# Nanobody mutants against an RsiG-like protein

The target is an RsiG-like domain-containing protein from Actinomycetota.

Target sequence: MVEIADPSSMSMVELRNTRAELQQQEDVISFVRRMAQGRCDLARGEQRRRSDGTPASGISVSDIKSAFGQEHGGGSSRPPRETNISADHELVVELEKLCERVGFGELRTLDDSALDAAVIEIEKFEAARSLERKSLFAKIDALTAELVRRYKDGGANIDSLLTD

Starting nanobody, numbered sequentially along the chain: QVQLQESGGGLVQPGGSLRLSCAASGFTIDDYLMYWVRQAPEKGLEWVSVISQYTGKTVYADSVKGRFTVSRDNAKNTLYLQMNSLKPEDAAQYYCAKPKPGGIPDDLDVRGQGTQVTVSS

Predicted structure:
Amino acid sequence: MVEIADPSSMSMVELRNTRAELQQQEDVISFVRRMAQGRCDLARGEQRRRSDGTPASGISVSDIKSAFGQEHGGGSSRPPRETNISADHELVVELEKLCERVGFGELRTLDDSALDAAVIEIEKFEAARSLERKSLFAKIDALTAELVRRYKDGGANIDSLLTD
Amino acid sequence: QVQLQESGGGLVQPGGSLRLSCAASGFTIDDYLMYWVRQAPEKGLEWVSVISQYTGKTVYADSVKGRFTVSRDNAKNTLYLQMNSLKPEDAAQYYCAKPKPGGIPDDLDVRGQGTQVTVSS
């Protein structure tokens, strides 16, 4: 968990720069978290298909997910709004390597034990990102609250804040 | 096209209540730090409240703290300002505002046309 200094002790420049840095980190974390969640949902869907036996004809989780998963590409080709998240970012690469190691590209061919292991590993990865995301949220909001307080306390004229 | 439209203003007596609405189009309010600001005649803009897209944390100007509540309804893409215990000094044109991408309190991008709040006995 990343620690920050007490916002009340920071300069305006420090507040702005630290907040911007944490927002960038949060953008990456949220993007990778969504990718992991989607992949975990696919693997859980295959688990359900096996425990339910062969689903009724016409629709199976794997068939639906093959169509949607390929079309969505795990979200890697469409980054979150306002982000410059690269497919080469270390967390994206880490998730792709994890999925390769657990056989995610061939979910239907995994035996039950390997499928269960794949779900567990992807869940662990997602859970780590979720904890990081929550910590970043709290820190960003603490910095934001202090920035806002300084504008009202410092008597700054907010007319310069509007760009219309 | 990015637009904000405020409504809900009106004439109230001191101590009265109003609820302002800000309907957003062209963007999702849950993605931004959203502001309420106000402008009284011959005065500059004064920020009133902010609500965070991250935790939903709210911050209020001292002059309205305890009386005003900002909230949002993401399904309707609408920001609200509940104003209770209104005072004559609260009379102003009220605007909601969206910051620039990645913005902070001093980088507001877009505001609506505003809605008038008048407080008189």

All structures and binding changes here are computed predictions, not measurements.

## 1. S52H

Q: The binder's S52, in CDR2, hydrogen-bonds to target D141. Where does S52H land relative to the reference, meaning the best design so far?

A: Far below it in predicted binding, with no reliable pose. A histidine ring probably cannot fit where the small hydroxyl meets D141.

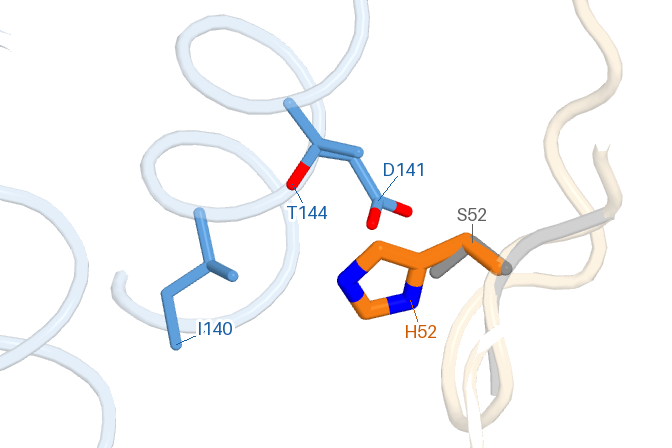
S52H overlaid on the reference pose, with the old side chain gray, the new one orange and target I140, D141 and T144 blue. These views use one predicted model apiece and draw its polar contacts as dashes; the description keeps to bonds found in a majority of the models.

## 2. L33Y, D106W

Q: In CDR1, L33 rests on target T144. In CDR3, D106 forms a salt bridge with target R16 and a hydrogen bond with target Y151. Is the L33Y/D106W mutant better, worse or tied?

A: Far worse, as modelled, and it cannot be placed with confidence. The lost charge pair or the bulk of either ring could be responsible.

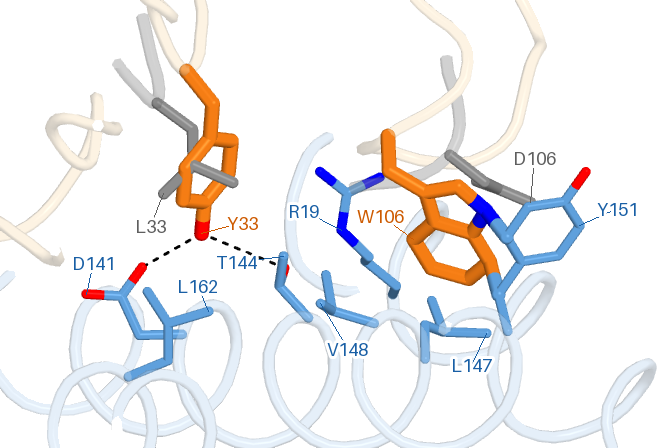
D106W and L33Y with target residues including T144, V148 and Y151.

## 3. P105I, D107F

Q: In CDR3, P105 lies against target L147, V148 and Y151, while D107 has no stable partner. What do P105I and D107F do to binding?

A: They improve predicted binding, and this mutant becomes the reference. I105 keeps V148 and Y151 but leaves L147, and F107 finds no lasting contact. The binder's G103 and I104 also lose target R19 and R16, respectively. These contacts do not explain the gain.

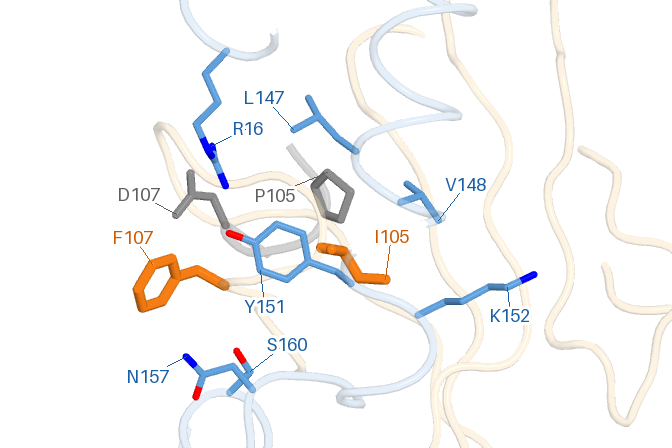
P105I and D107F with target residues including L147, V148 and Y151.

## 4. D31R, Y35F

Q: In CDR1, D31 grazes target R78 and R81, and Y35 grazes target V148. True or false: D31R with Y35F would outperform the reference.

A: False. The two are predicted to roughly tie, so the reference stays. F35 packs against V148, and binder Y54 gains contact with target E26. R31 lies against R81, where repulsion between positive charges may offset the added packing.

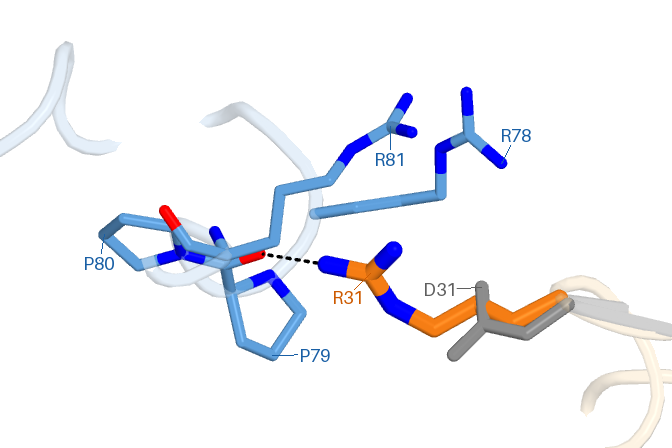
D31R beside target R78, P79, P80 and R81.

## 5. Y54G

Q: Y54, in CDR2, hydrogen-bonds to target Q23 and sits against target F137 and I140. Where does Y54G land?

A: Far below the reference in predicted binding, without a dependable pose. Glycine removes both the ring and its hydroxyl, which likely anchor this loop.

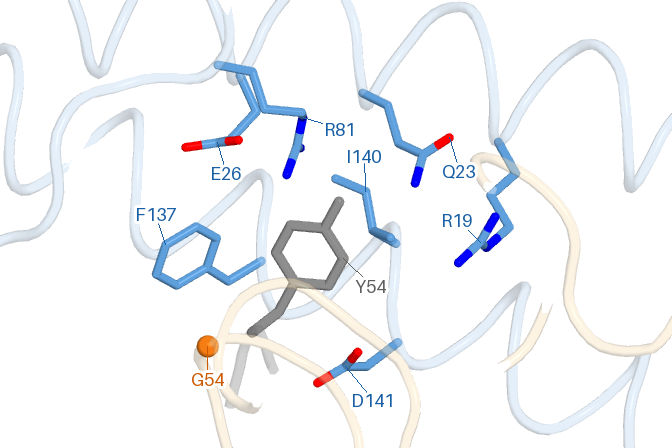
Y54G overlaid on the reference pose near target Q23, F137 and I140.

## 6. Y54S

Q: Y54S replaces the same tyrosine, the partner of target Q23, F137 and I140, with serine. Better, worse or tie?

A: Much worse in the prediction, again with no trustworthy pose. A hydroxyl alone seems insufficient: serine is probably too short to reach Q23 or cover the two hydrophobic residues.

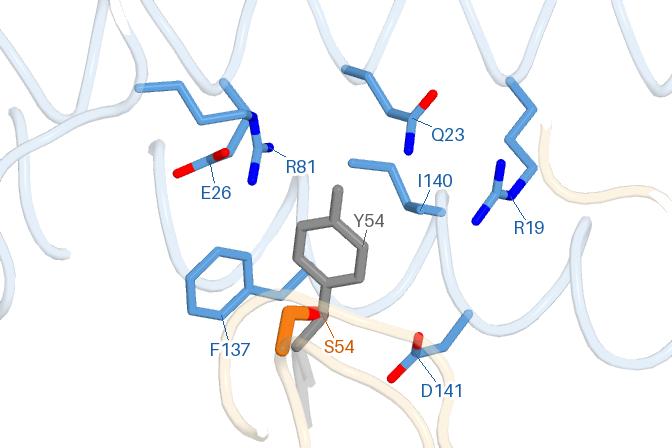
Y54S overlaid on the reference pose near target Q23, F137 and I140.

## 7. K100N, G102W

Q: Neither K100 nor G102, in CDR3, touches the target consistently. How do K100N and G102W affect binding?

A: They severely impair predicted binding and leave the pose uncertain. Lost contacts cannot explain this. The loop may need glycine's small size or backbone freedom, although losing the lysine could also matter.

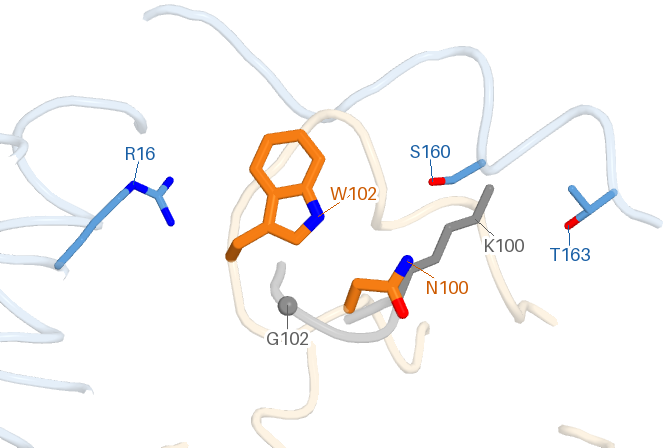
G102W and K100N overlaid on the reference pose with target R16, S160 and T163.

## 8. F107N

Q: F107, in CDR3, has no steady partner on the target. True or false: F107N would outperform the reference.

A: True, it is predicted to bind better and becomes the reference. N107 only brushes target L161, which hardly accounts for the gain. A polar side chain may suit this apparently exposed position better than a hydrophobic ring.

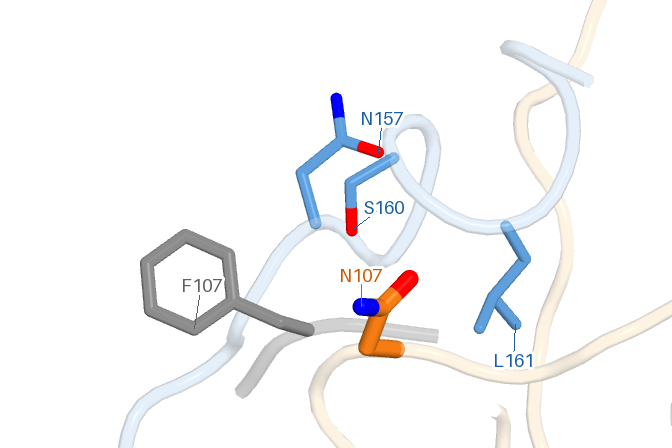
F107N with target N157, S160 and L161.

## 9. D31G, Q53R, Y54W

Q: The binder's D31 now rests on target R78. In CDR2, Q53 has no stable contact, while Y54 engages target Q23, F137 and I140. Where does D31G/Q53R/Y54W land?

A: Far below the reference, as computed, with no reliable placement. Tryptophan is aromatic but is larger than tyrosine and lacks its hydroxyl, so it may fit poorly. The other two mutations could share the blame.

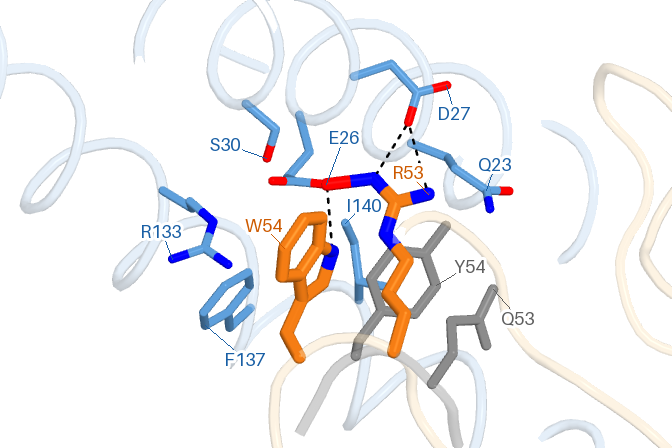
Y54W and Q53R with target residues including Q23, E26 and F137.

## 10. D106N

Q: D106, in CDR3, pairs with the charge of target R16 and leans on target Y151. Is D106N better, worse or tied?

A: Worse in predicted binding, so D106 stays. The pose shifts, and N106 hydrogen-bonds to R16, keeps Y151 and adds a backbone hydrogen bond to target N157. Because asparagine is nearly the size of aspartate, the loss points to the value of the negative charge.

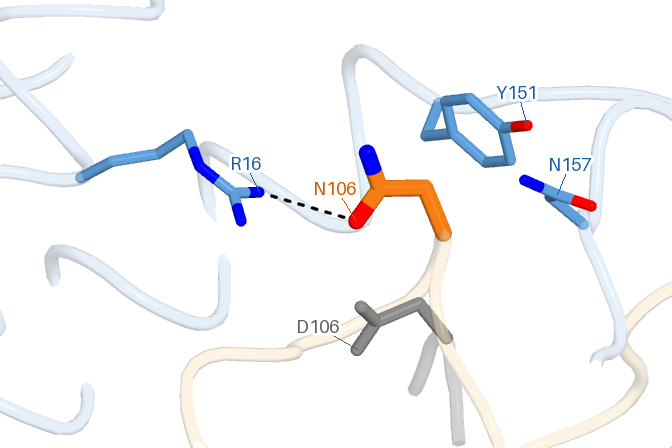
D106N with target R16, Y151 and N157.

## 11. D31S, N107D, L108V

Q: The binder's D31 rests on target R78. In CDR3, N107 brushes target L161 and L108 packs against it. What do D31S, N107D and L108V do to binding?

A: They improve it in the prediction, and all three pass into the reference. In a shifted pose, S31 hydrogen-bonds to the backbone of target S77 and R78 and contacts target R78 and P79. V108 keeps L161, while D107 has no steady partner.

Elsewhere, framework W47 gains packing against target Y151 and a hydrogen bond to its backbone. Binder Y54 reaches target D141, and binder I104 loses contact with target R19. Serine's small hydroxyl plausibly suits the target loop, but no single mutation can be credited.

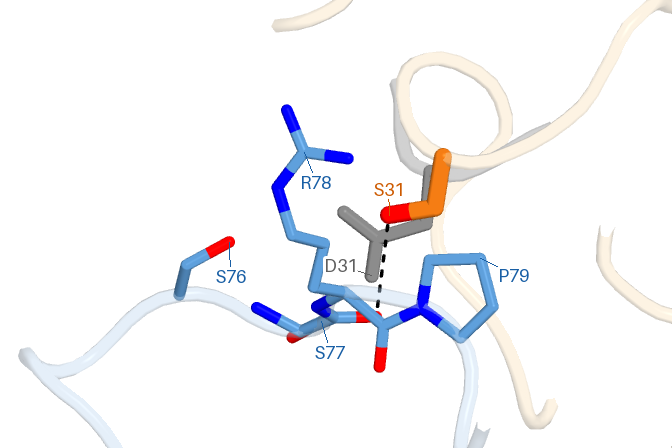
D31S beside target S76, S77, R78 and P79.

## 12. T28D, L33Y, I104F

Q: In CDR1, T28 and L33 lightly touch target S77 and T144, respectively. In CDR3, I104 sits on target L147. True or false: T28D/L33Y/I104F would outperform the reference.

A: False, it is predicted to bind far worse. D28 has no lasting contact, but Y33 hydrogen-bonds to target D141 and T144, and F104 spreads over target R16, R19, L147 and Y151. The backbone of binder G103 also bonds to R19.

However, binder W47 loses Y151 and binder Y54 loses D141. The larger rings may win local contacts while disturbing the overall fit.

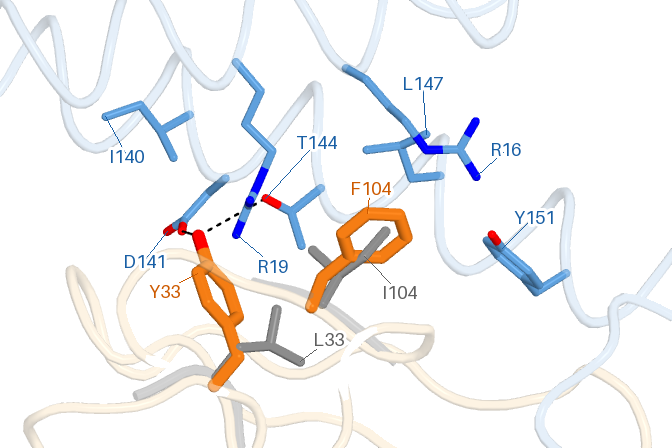
I104F and L33Y with target residues including R16, D141, T144 and L147.

## 13. Y54K, D106S

Q: The binder's Y54 contacts target Q23, F137, I140 and D141, and its D106 engages target R16 and Y151. Where does Y54K/D106S land?

A: Far below the reference in expected binding, with no convincing pose. Lysine lacks the flat ring and serine lacks the charge, so two anchors are probably weakened at once.

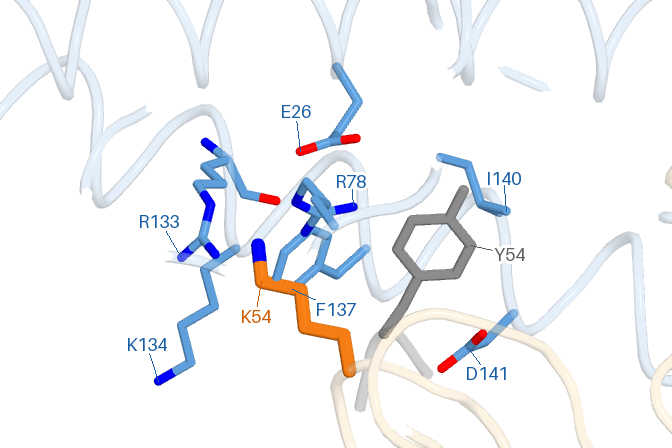
Y54K overlaid on the reference pose near target F137, I140 and D141.

## 14. S31D, Y54G

Q: The binder's S31 bonds to the backbone of target S77 and R78, while its Y54 bonds to target Q23 and covers the patch around target F137. Is S31D/Y54G better, worse or tied?

A: Far worse, as modelled, and its position on the target is unresolved. Y54G alone is already very costly in mutant 5, so this says little about S31D.

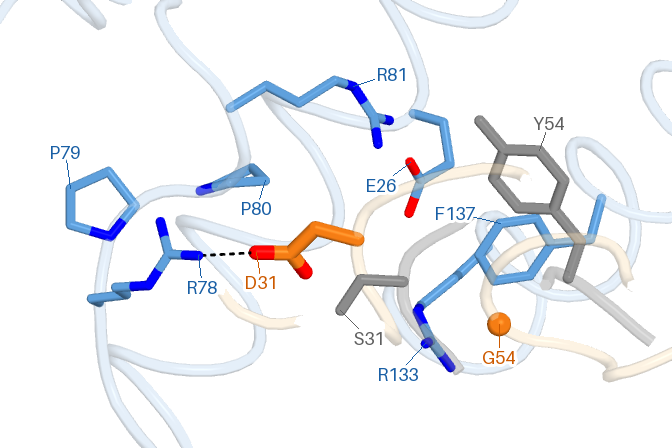
Y54G and S31D with target residues including R78, P79 and F137.

## 15. S31M, T55N, V59I

Q: The binder's S31 holds the target loop from S77 to P79. In CDR2, T55 touches target F137 and hydrogen-bonds to target D141 through both side chain and backbone, while V59 rests on target A145. How do S31M, T55N and V59I affect binding?

A: They sharply impair predicted binding, and the reference stands. M31 trades the loop hydrogen bonds for contact with target R81. N55 keeps F137 and the backbone bond but loses the side-chain bond to D141.

I59 adds target V148 and binder I104 adds target Y151, yet binder W47 and Y54 lose Y151 and D141, respectively. The extra hydrophobic contact apparently fails to replace well-placed hydroxyls, though the mutations are not tested separately.

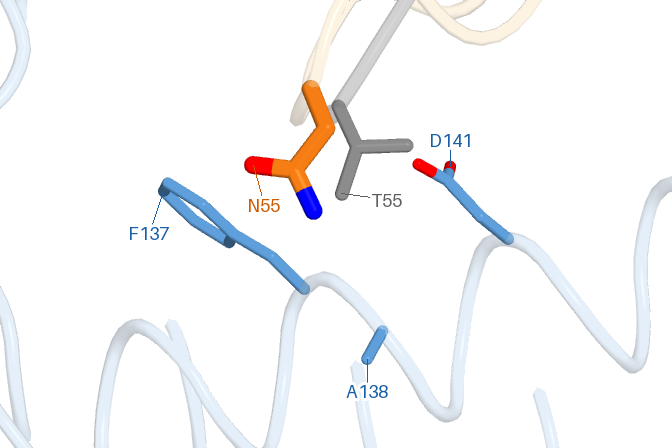
T55N with target F137, A138 and D141.

## What the predictions favor

Mutant 11 is the best design overall, with predicted binding far better than the start and a confidently modelled interface. It carries D31S, P105I and L108V, with position 107 back at its original aspartate.

Final sequence: QVQLQESGGGLVQPGGSLRLSCAASGFTIDSYLMYWVRQAPEKGLEWVSVISQYTGKTVYADSVKGRFTVSRDNAKNTLYLQMNSLKPEDAAQYYCAKPKPGGIIDDVDVRGQGTQVTVSS

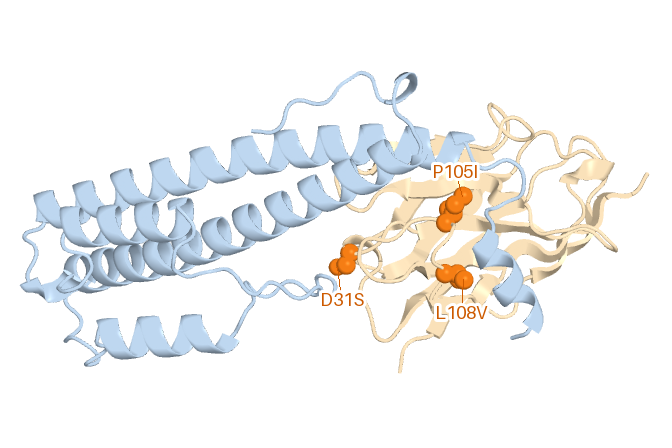
The final complex, with the target pale blue, the binder pale orange and side chains that differ from the start as orange spheres.

Single mutations give the clearest preferences. The predictions favor tyrosine at binder position 54, with its ring on target F137 and I140 and a hydrogen bond to target Q23. They also favor a small serine at 52 facing target D141, a negative charge at 106 facing target R16, and a polar residue over phenylalanine at 107.

Combined mutations give more tentative support to serine at binder position 31 for the target's loop backbone, threonine at 55 for target D141, and aliphatic side chains at 104, 105 and 108 for target L147, Y151 and L161. The binder's L45, W47 and V50, never varied here, add packing around target V148, Y151 and I158.

The predictions disfavor replacing binder Y54, putting a ring at 52 or neutralizing D106. Large aromatics at binder positions 33, 102 and 104 are also suspect, though they appear only alongside other mutations. Extra contacts seem to be worth little when they disturb the existing anchors.